Swaps in a nanobody against dihydroorotase

The target is dihydroorotase from Flavobacteriaceae.

Target sequence: MKNVILIVVFALFSLNLEAQQQKTGIENDVKVGTMLTINKPSTQEYMHIQFPRRNIIIKRGGIVNMNNISGKEVVVSKIGENRKGVVVVTLKRADGRKFFNSFPIVKANLNDALAAGELVL

Starting nanobody, numbered sequentially along the chain: QVQLVESGGGLVQAGGSLRLSCAASGRTSGISTVGWFRQAPGKERESVAAINLKTGDTHYADSVKGRFTISRDNSKNTVYLQMNSLKPEDTAVYYCAAPDLIREGGYRVKQYWGQGTQVTVSS

Co-folded model of the target and the binder:
């Protein structure tokens, strides 16, 4: 009895993990609607997330604060390939706010950003 | 399906060197980048290094620049991490990861992870 219950619980847990990963996309798939987190840059700047340049943010009346970017959750609103085969995503802030109070979206080279750890699932 | 297998971890004294390997098998045609990550006990997983397999462009965490080198052997579907001048702070499980593009059913990218290999640097 106990061994059968443990086996069933383990099997249900395993099935739930696979279904959860496939259902949410964020655990194993990135697609439109997937939530990602912007991680810390390990260099001086983000290499694979196309943030606007400082002077452009200022021209739009925005606030340049890169310290508050790391840790922000974003949602994939669009995904596709450019003519070079690079996977490009359009990202919105998950909280509905604009990047730097001025930009509703940013784009990222998804596969490079994932491999470099600039975006995380 | 893609499988990633890390190897080359072990115990080494501070100042020593190790070379990790990340071997990819299965349908690897959708993989254009590979990254190395590490996770120490009680800490979050962090990026270490990454390589673009088409261009050869590389990226390193500031904590490893000048000590670690990522490289590839496309003929073996293998990415390497040469770790020199190891410090106790480098002690972690090291993982390789590769995002794979799937075009069918709308665009998706699936992140594949290896099982990890332990690196322990003793003082």
């Amino acid at each position: 009895m106990k061994n059968v219950i443990l086996i069933v619980v383990f099997a249900l847990f395993s099935l739930n993990l696979e279904a959860q990963q496939q259902k949410t996309g964020i655990e194993n798939d990135v697609k439109v609607g997937t939530m990602l987190t912007i991680n810390k840059p390990s260099t001086q700047e983000y290499m694979h997330i196309q943030f606007p340049r400082r002077n452009i943010i200022i021209k739009r009346g925005g606030i340049v604060n890169m310290n508050n970017i790391s840790g922000k959750e974003v949602v994939v609103s669009k995904i596709g390939e450019n003519r070079k085969g690079v996977v490009v995503v359009t990202l919105k802030r998950a909280d509905g706010r604009k990047f730097f109070n001025s930009f509703p979206i940013v784009k990222a080279n998804l596969n490079d950003a994932l491999a470099a750890g600039e975006l995380v699932l | 399906q893609v499988q990633l297998v890390e190897s080359g971890g072990g115990l080494v004294q501070a100042g020593g060197s190790l070379r990790l390997s990340c071997a990819a098998s299965g349908r690897t045609s959708g993989i254009s980048t590979v990254g190395w990550f590490r996770q120490a006990p009680g800490k979050e997983r962090e990026s270490v290094a990454a390589i673009n397999l088409k261009t050869g462009d590389t990226h390193y965490a500031d904590s490893v620049k000048g000590r670690f080198t990522i490289s590839r052997d496309n003929s073996k579907n293998t990415v390497y991490l040469q770790m020199n001048s190891l410090k106790p702070e480098d002690t972690a499980v090291y993982y390789c990861a590769a995002p794979d593009l799937i075009r069918e059913g709308g665009y998706r990218v699936k992140q594949y992870w290896g099982q990890g290999t332990q690196v322990t640097v003793s003082s």

All structures and binding effects described here came from computation rather than measurement.

1. K110Y replaced a CDR3 lysine that only grazed target N28 and D29. The variant was predicted to underperform the parent sequence by a wide margin, and it could not be placed reliably on the target. Losing a positive charge near acidic D29 may have mattered, although such faint contacts hardly explained so large a drop.

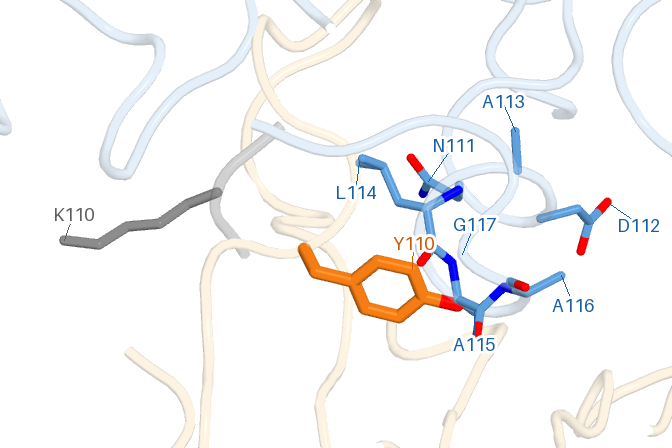
K110Y laid onto the parent's pose near target N111 to G117, with the old side chain gray, the new one orange and target residues blue. Here and below, any dashes link polar atoms that lie close in one sampled model; only those that persist from model to model count as bonds in the text.

2. K54Y changed a CDR2 lysine that brushed target K84. Its predicted binding was judged worse than that of the parent sequence. The tyrosine found no lasting partner, and binder V109 lost its packing against target N111. The ring apparently added nothing, but the cause of that distant loss was unclear.

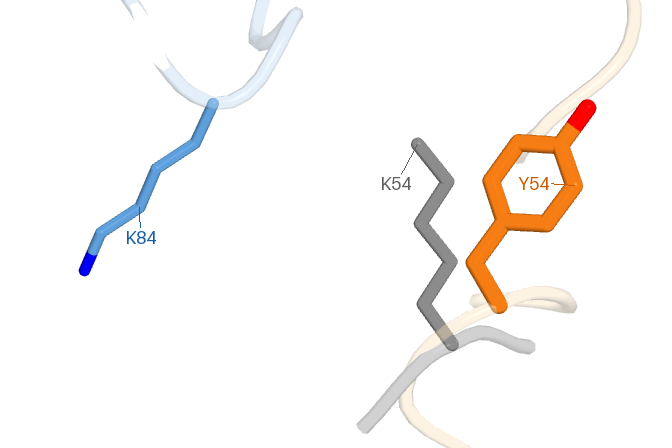
K54Y with target K84.

3. Y107D swapped out a CDR3 tyrosine that lay against target I79, G80 and E81 and hydrogen-bonded to E81. The modelled interaction lost much of its strength. Aspartate only skimmed target V30, K31 and I79, while the CDR1 contacts rearranged. A short, acidic side chain probably could not cover this patch and was unwelcome near a glutamate.

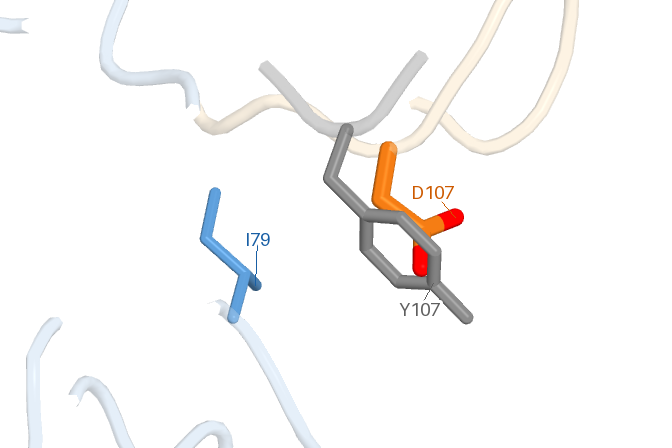
Y107D with target I79, the old binder laid onto the new pose.

4. R108Y replaced a CDR3 arginine that formed a salt bridge with target D29 and rested against target K31. The variant was predicted to outperform the parent sequence and took its place. Tyrosine lay against both residues, and binder K110 now made the salt bridge to D29. The neighboring lysine may thus have covered for the lost charge.

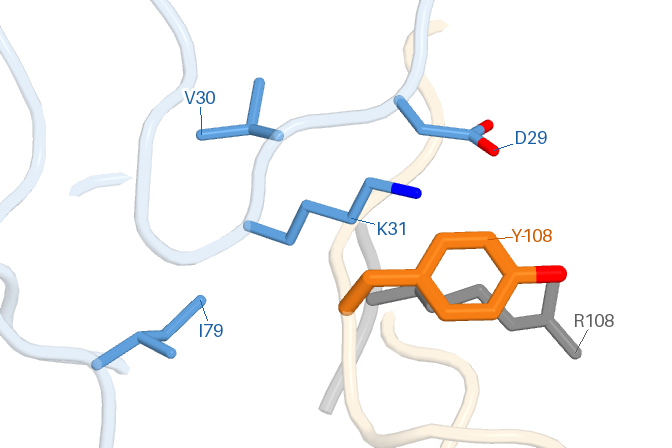
R108Y with target D29, V30, K31 and I79.

5. N52S+Y107F altered the CDR2 asparagine that hydrogen-bonded to target D112 and the CDR3 tyrosine that touched target I79 and G80 and bonded to the backbone of E81. Predicted binding was judged far worse. Serine made no stable contact, and phenylalanine kept only I79 and G80. A shorter reach and a missing hydroxyl plausibly cost one hydrogen bond each, but their shares of the loss could not be separated.

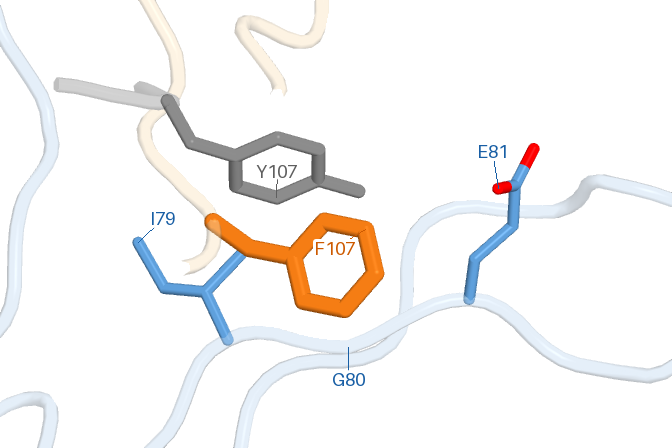
Y107F with target I79, G80 and E81.

6. G30K+Q111K changed a CDR1 glycine at the fringe of target N111 and a CDR3 glutamine that paired backbones with target N28 and touched target L121. The computed interaction weakened greatly, and no dependable binding arrangement emerged. Lysine may have restricted the loop at binder position 30 or put a charge too near target L121, and either swap could have been responsible.

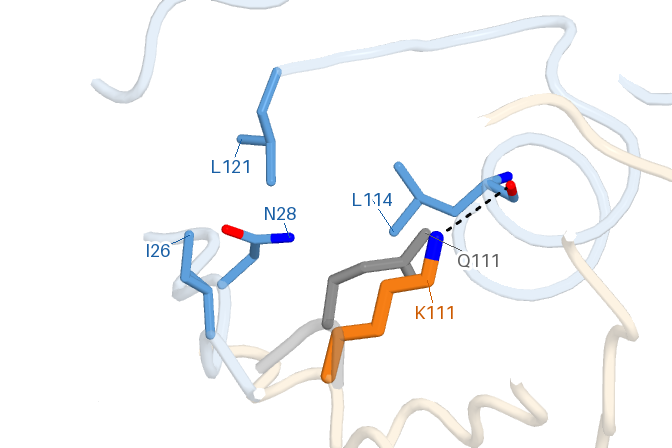
Q111K with target I26, N28, L114 and L121.

7. S32A removed the hydroxyl from a CDR1 serine in marginal contact with target N111. The variant was predicted to fall far short of the parent sequence. Alanine held no consistent contact, and binder V109 came away from target N111. These small changes did not account for the size of the effect.

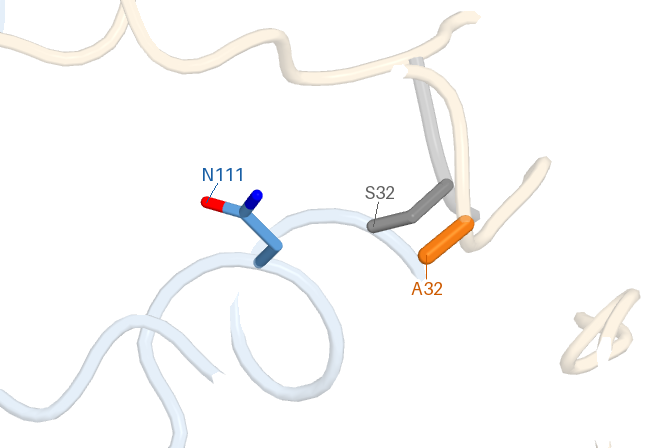
S32A with target N111.

8. S32A+P99F combined the same serine swap with replacement of a CDR3 proline that sat against target N111, L114 and A115. Predicted binding was judged far better, and both swaps entered the parent sequence. F99 kept those partners and added a hydrogen bond from its backbone to N111, while A32 merely grazed N111. Binder T33 traded its bond to the N111 backbone for one to target D112, and framework S47 bonded to the backbone of target A115.

Since S32A alone had scored poorly, P99F earned the credit, at least alongside A32. Phenylalanine has the backbone NH that proline lacks, and its ring probably suited the nonpolar L114 and A115.

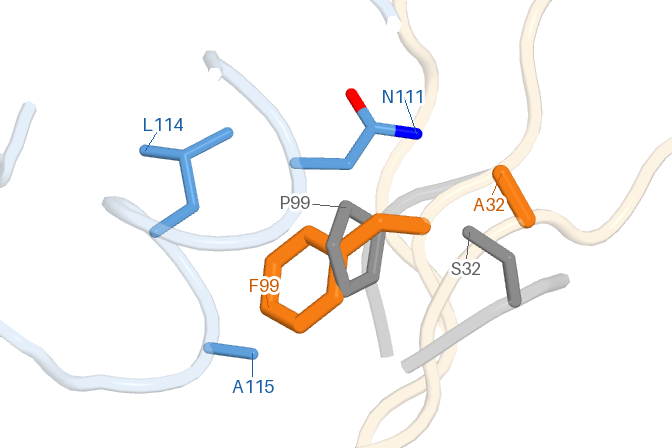
P99F and S32A with target N111, L114 and A115.

9. N52F replaced the CDR2 asparagine that both touched and hydrogen-bonded to target D112. The modelled interaction lost a great deal of strength, and the nanobody's placement became uncertain. A bulky ring with no hydrogen-bond donor was probably a poor neighbor for a carboxylate.

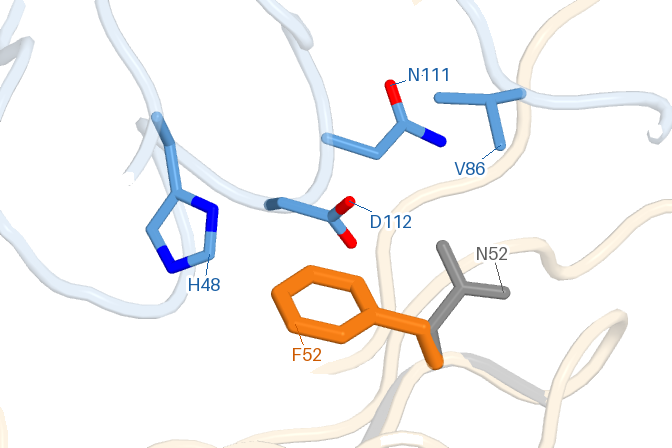
N52F laid onto the parent's pose, with target H48, V86, N111 and D112.

10. E104S changed a CDR3 glutamate that had no persistent partner on the target. The variant was predicted to perform like the parent sequence, which was retained. Serine found no partner either, suggesting that this side chain lay outside the working interface.

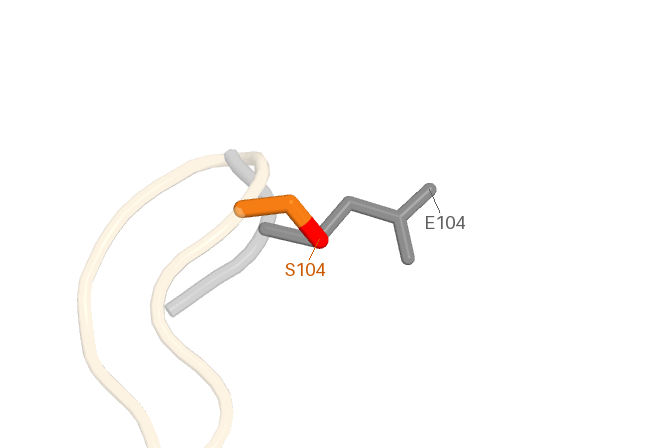
E104S, with no target residue close enough to be drawn.

11. F99H+Y108P altered two CDR3 rings, the first against target N111, L114 and A115 and the second against target D29 and K31. Predicted binding was judged far worse, with no trustworthy model of the complex. Histidine brought polarity to a largely nonpolar patch, and proline constrained the backbone just before binder V109, which paired with target V30. Either might have done the damage.

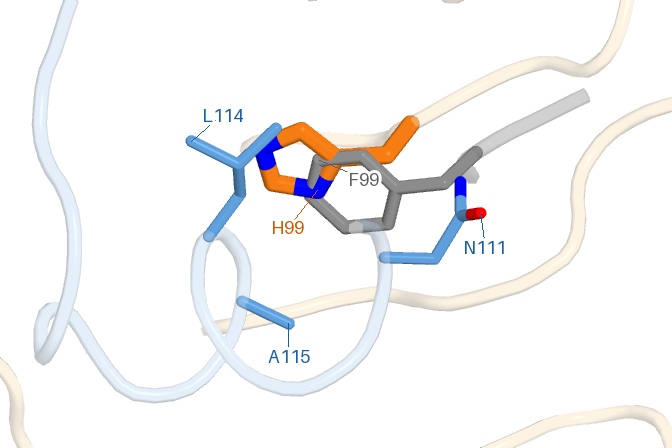
F99H with target N111, L114 and A115.

12. N52D+V109T changed the CDR2 partner of target D112 and a CDR3 valine that paired backbones with target V30 and nestled against target L110 and N111. The computed interaction lost much of its strength. D52 put a negative charge beside D112. T109 kept the backbone pairing and bonded to N111 but left L110, and binder F99 lost its hydrogen bond. Charge repulsion and poorer nonpolar contact were both plausible causes.

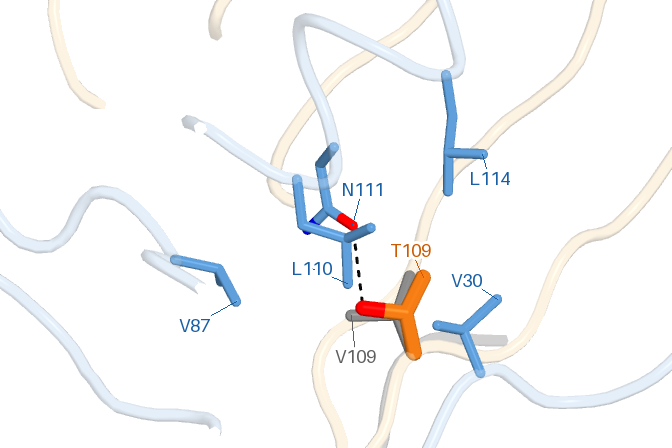
V109T with target V30, V87, L110, N111 and L114.

13. G35R+L101A replaced a CDR1 glycine lightly touching target A115 and a CDR3 leucine lying against target E81 and V87. The variant was predicted to underperform the parent sequence severely and could not be positioned with confidence. Arginine may have crowded the target helix, or alanine may have left V87 uncovered.

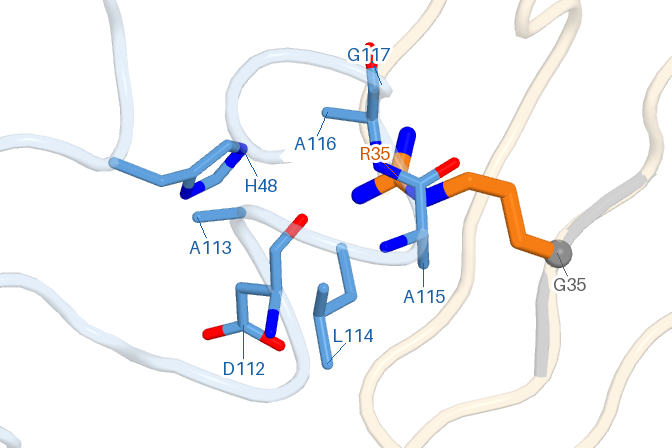
G35R laid onto the parent's pose, with target H48 and D112 to G117.

14. L101Y put a ring in place of that same leucine beside target E81 and V87. Predicted binding was judged equivalent, and leucine stayed. Y101 kept both contacts and reached target I79, but binder Y107 lost I79 and G80. The two tyrosines seemed to compete for one surface, leaving no net gain.

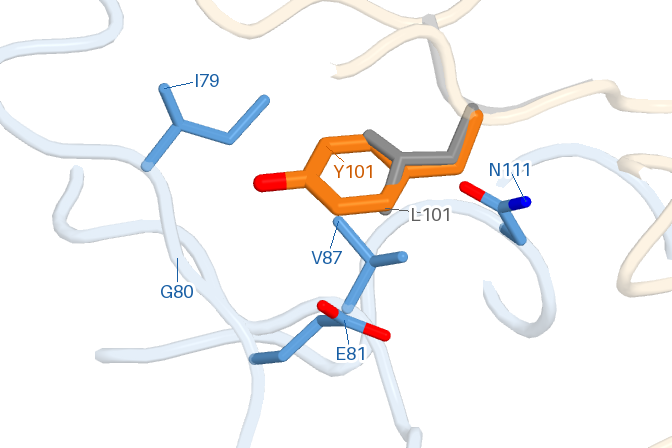
L101Y with target I79, G80, E81, V87 and N111, the old binder laid onto the new pose.

15. I31T swapped a CDR1 isoleucine that had no regular contact with the target. The modelled interaction gained strength, and the swap joined the parent sequence. The T31 backbone hydrogen-bonded to target N111, binder T33 reached target A115, and binder K54 met target G85. Because the new bond used the backbone, the smaller, polar side chain probably helped indirectly by letting the loop settle closer.

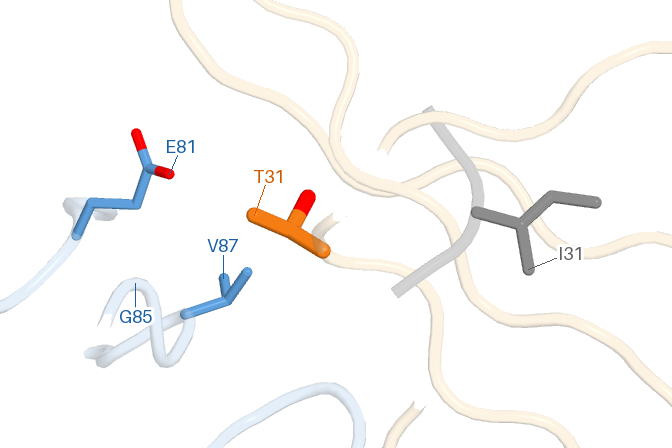
I31T with target E81, G85 and V87, the old binder laid onto the new pose.

16. V109P replaced the CDR3 valine that paired backbones with target V30 and touched target L110 and N111. The variant was predicted to perform far below the parent sequence. Proline lay against target V30 and L114 as the nanobody shifted: binder Y107 took over the V30 pairing, and framework F37 and S47 lost their contacts with target A115. Proline's missing NH probably forced this change of register.

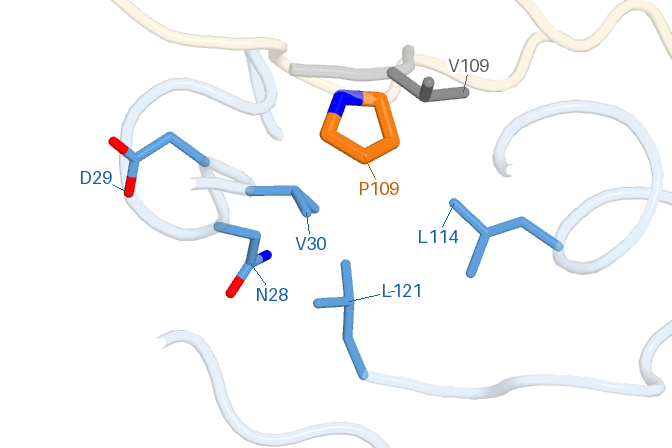
V109P with target N28, D29, V30, L114 and L121, the old binder laid onto the new pose.

17. Y108R restored the original arginine where tyrosine rested against target D29 and K31. Predicted binding was judged equivalent, so tyrosine was kept. Arginine touched both residues and recovered its salt bridge to D29, and binder Y107 gained contact with target E81. Tyrosine's earlier advantage therefore seemed to depend on the surrounding sequence.

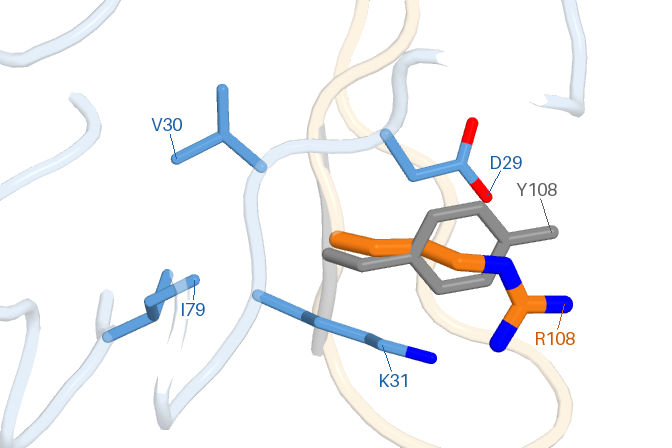
Y108R with target D29, V30, K31 and I79.

18. N52L+Y108K changed the CDR2 asparagine bonded to target D112 and the CDR3 tyrosine against target D29 and K31. The computed interaction weakened sharply. Leucine touched D112 without a hydrogen bond, while lysine left K31 and formed a salt bridge with target E27. The nanobody shifted, and binder T31 and T33 lost their bonds to target N111 and D112, respectively. The loss resembled those of the other position 52 variants, though lysine may have contributed.

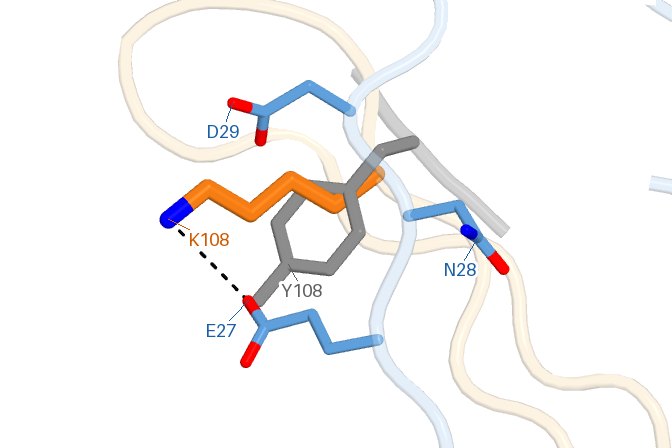
Y108K with target E27, N28 and D29, the old binder laid onto the new pose.

The best design was variant 15, carrying I31T+S32A+P99F+R108Y. It was predicted to bind far better than the starting nanobody, with a confidently modelled interface.

Final sequence: QVQLVESGGGLVQAGGSLRLSCAASGRTSGTATVGWFRQAPGKERESVAAINLKTGDTHYADSVKGRFTISRDNSKNTVYLQMNSLKPEDTAVYYCAAFDLIREGGYYVKQYWGQGTQVTVSS

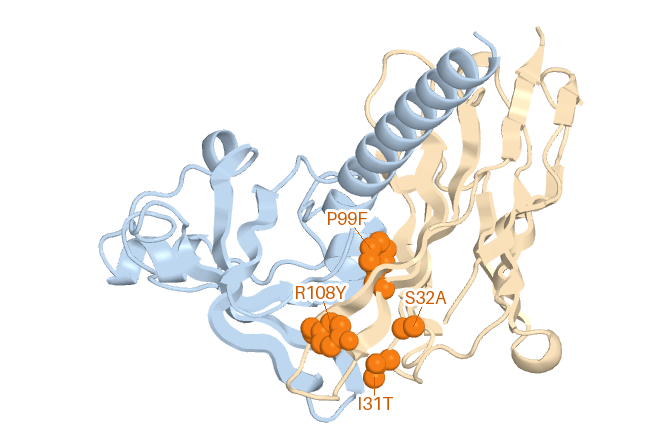
The final complex, with the target pale blue, the binder pale orange and side chains that differ from the start as orange spheres.

The predictions favored a binder that gripped the target helix around N111 to A116. That meant a nonpolar ring with a free backbone NH at binder position 99, threonine at 31, and hydrogen-bonding side chains at 33 and 52 facing target D112. Every variant that gave up N52 fared far worse, although only N52F tested the position alone. Binder F37, S47 and A50 lay against target A115, with H59 and D62 extending the interface to the target's S42 to H48 loop.

On either side of the helix, the models favored CDR3 residues that covered the target's surface. Binder position 101 took leucine or tyrosine over target V87, R103 paired with target E81, and tyrosine at 107 covered target I79 and G80. Along target D29 to K31, the preferred residues were tyrosine or arginine at 108, valine at 109 with its backbone free to pair, and lysine at 110.

The predictions argued against aspartate at binder position 107, proline at 109, aromatic rings at 52, 54 or 110, and alanine at 32 without F99. Paired swaps also cast doubt on aspartate at 52 and on long, charged side chains in place of G30 or G35.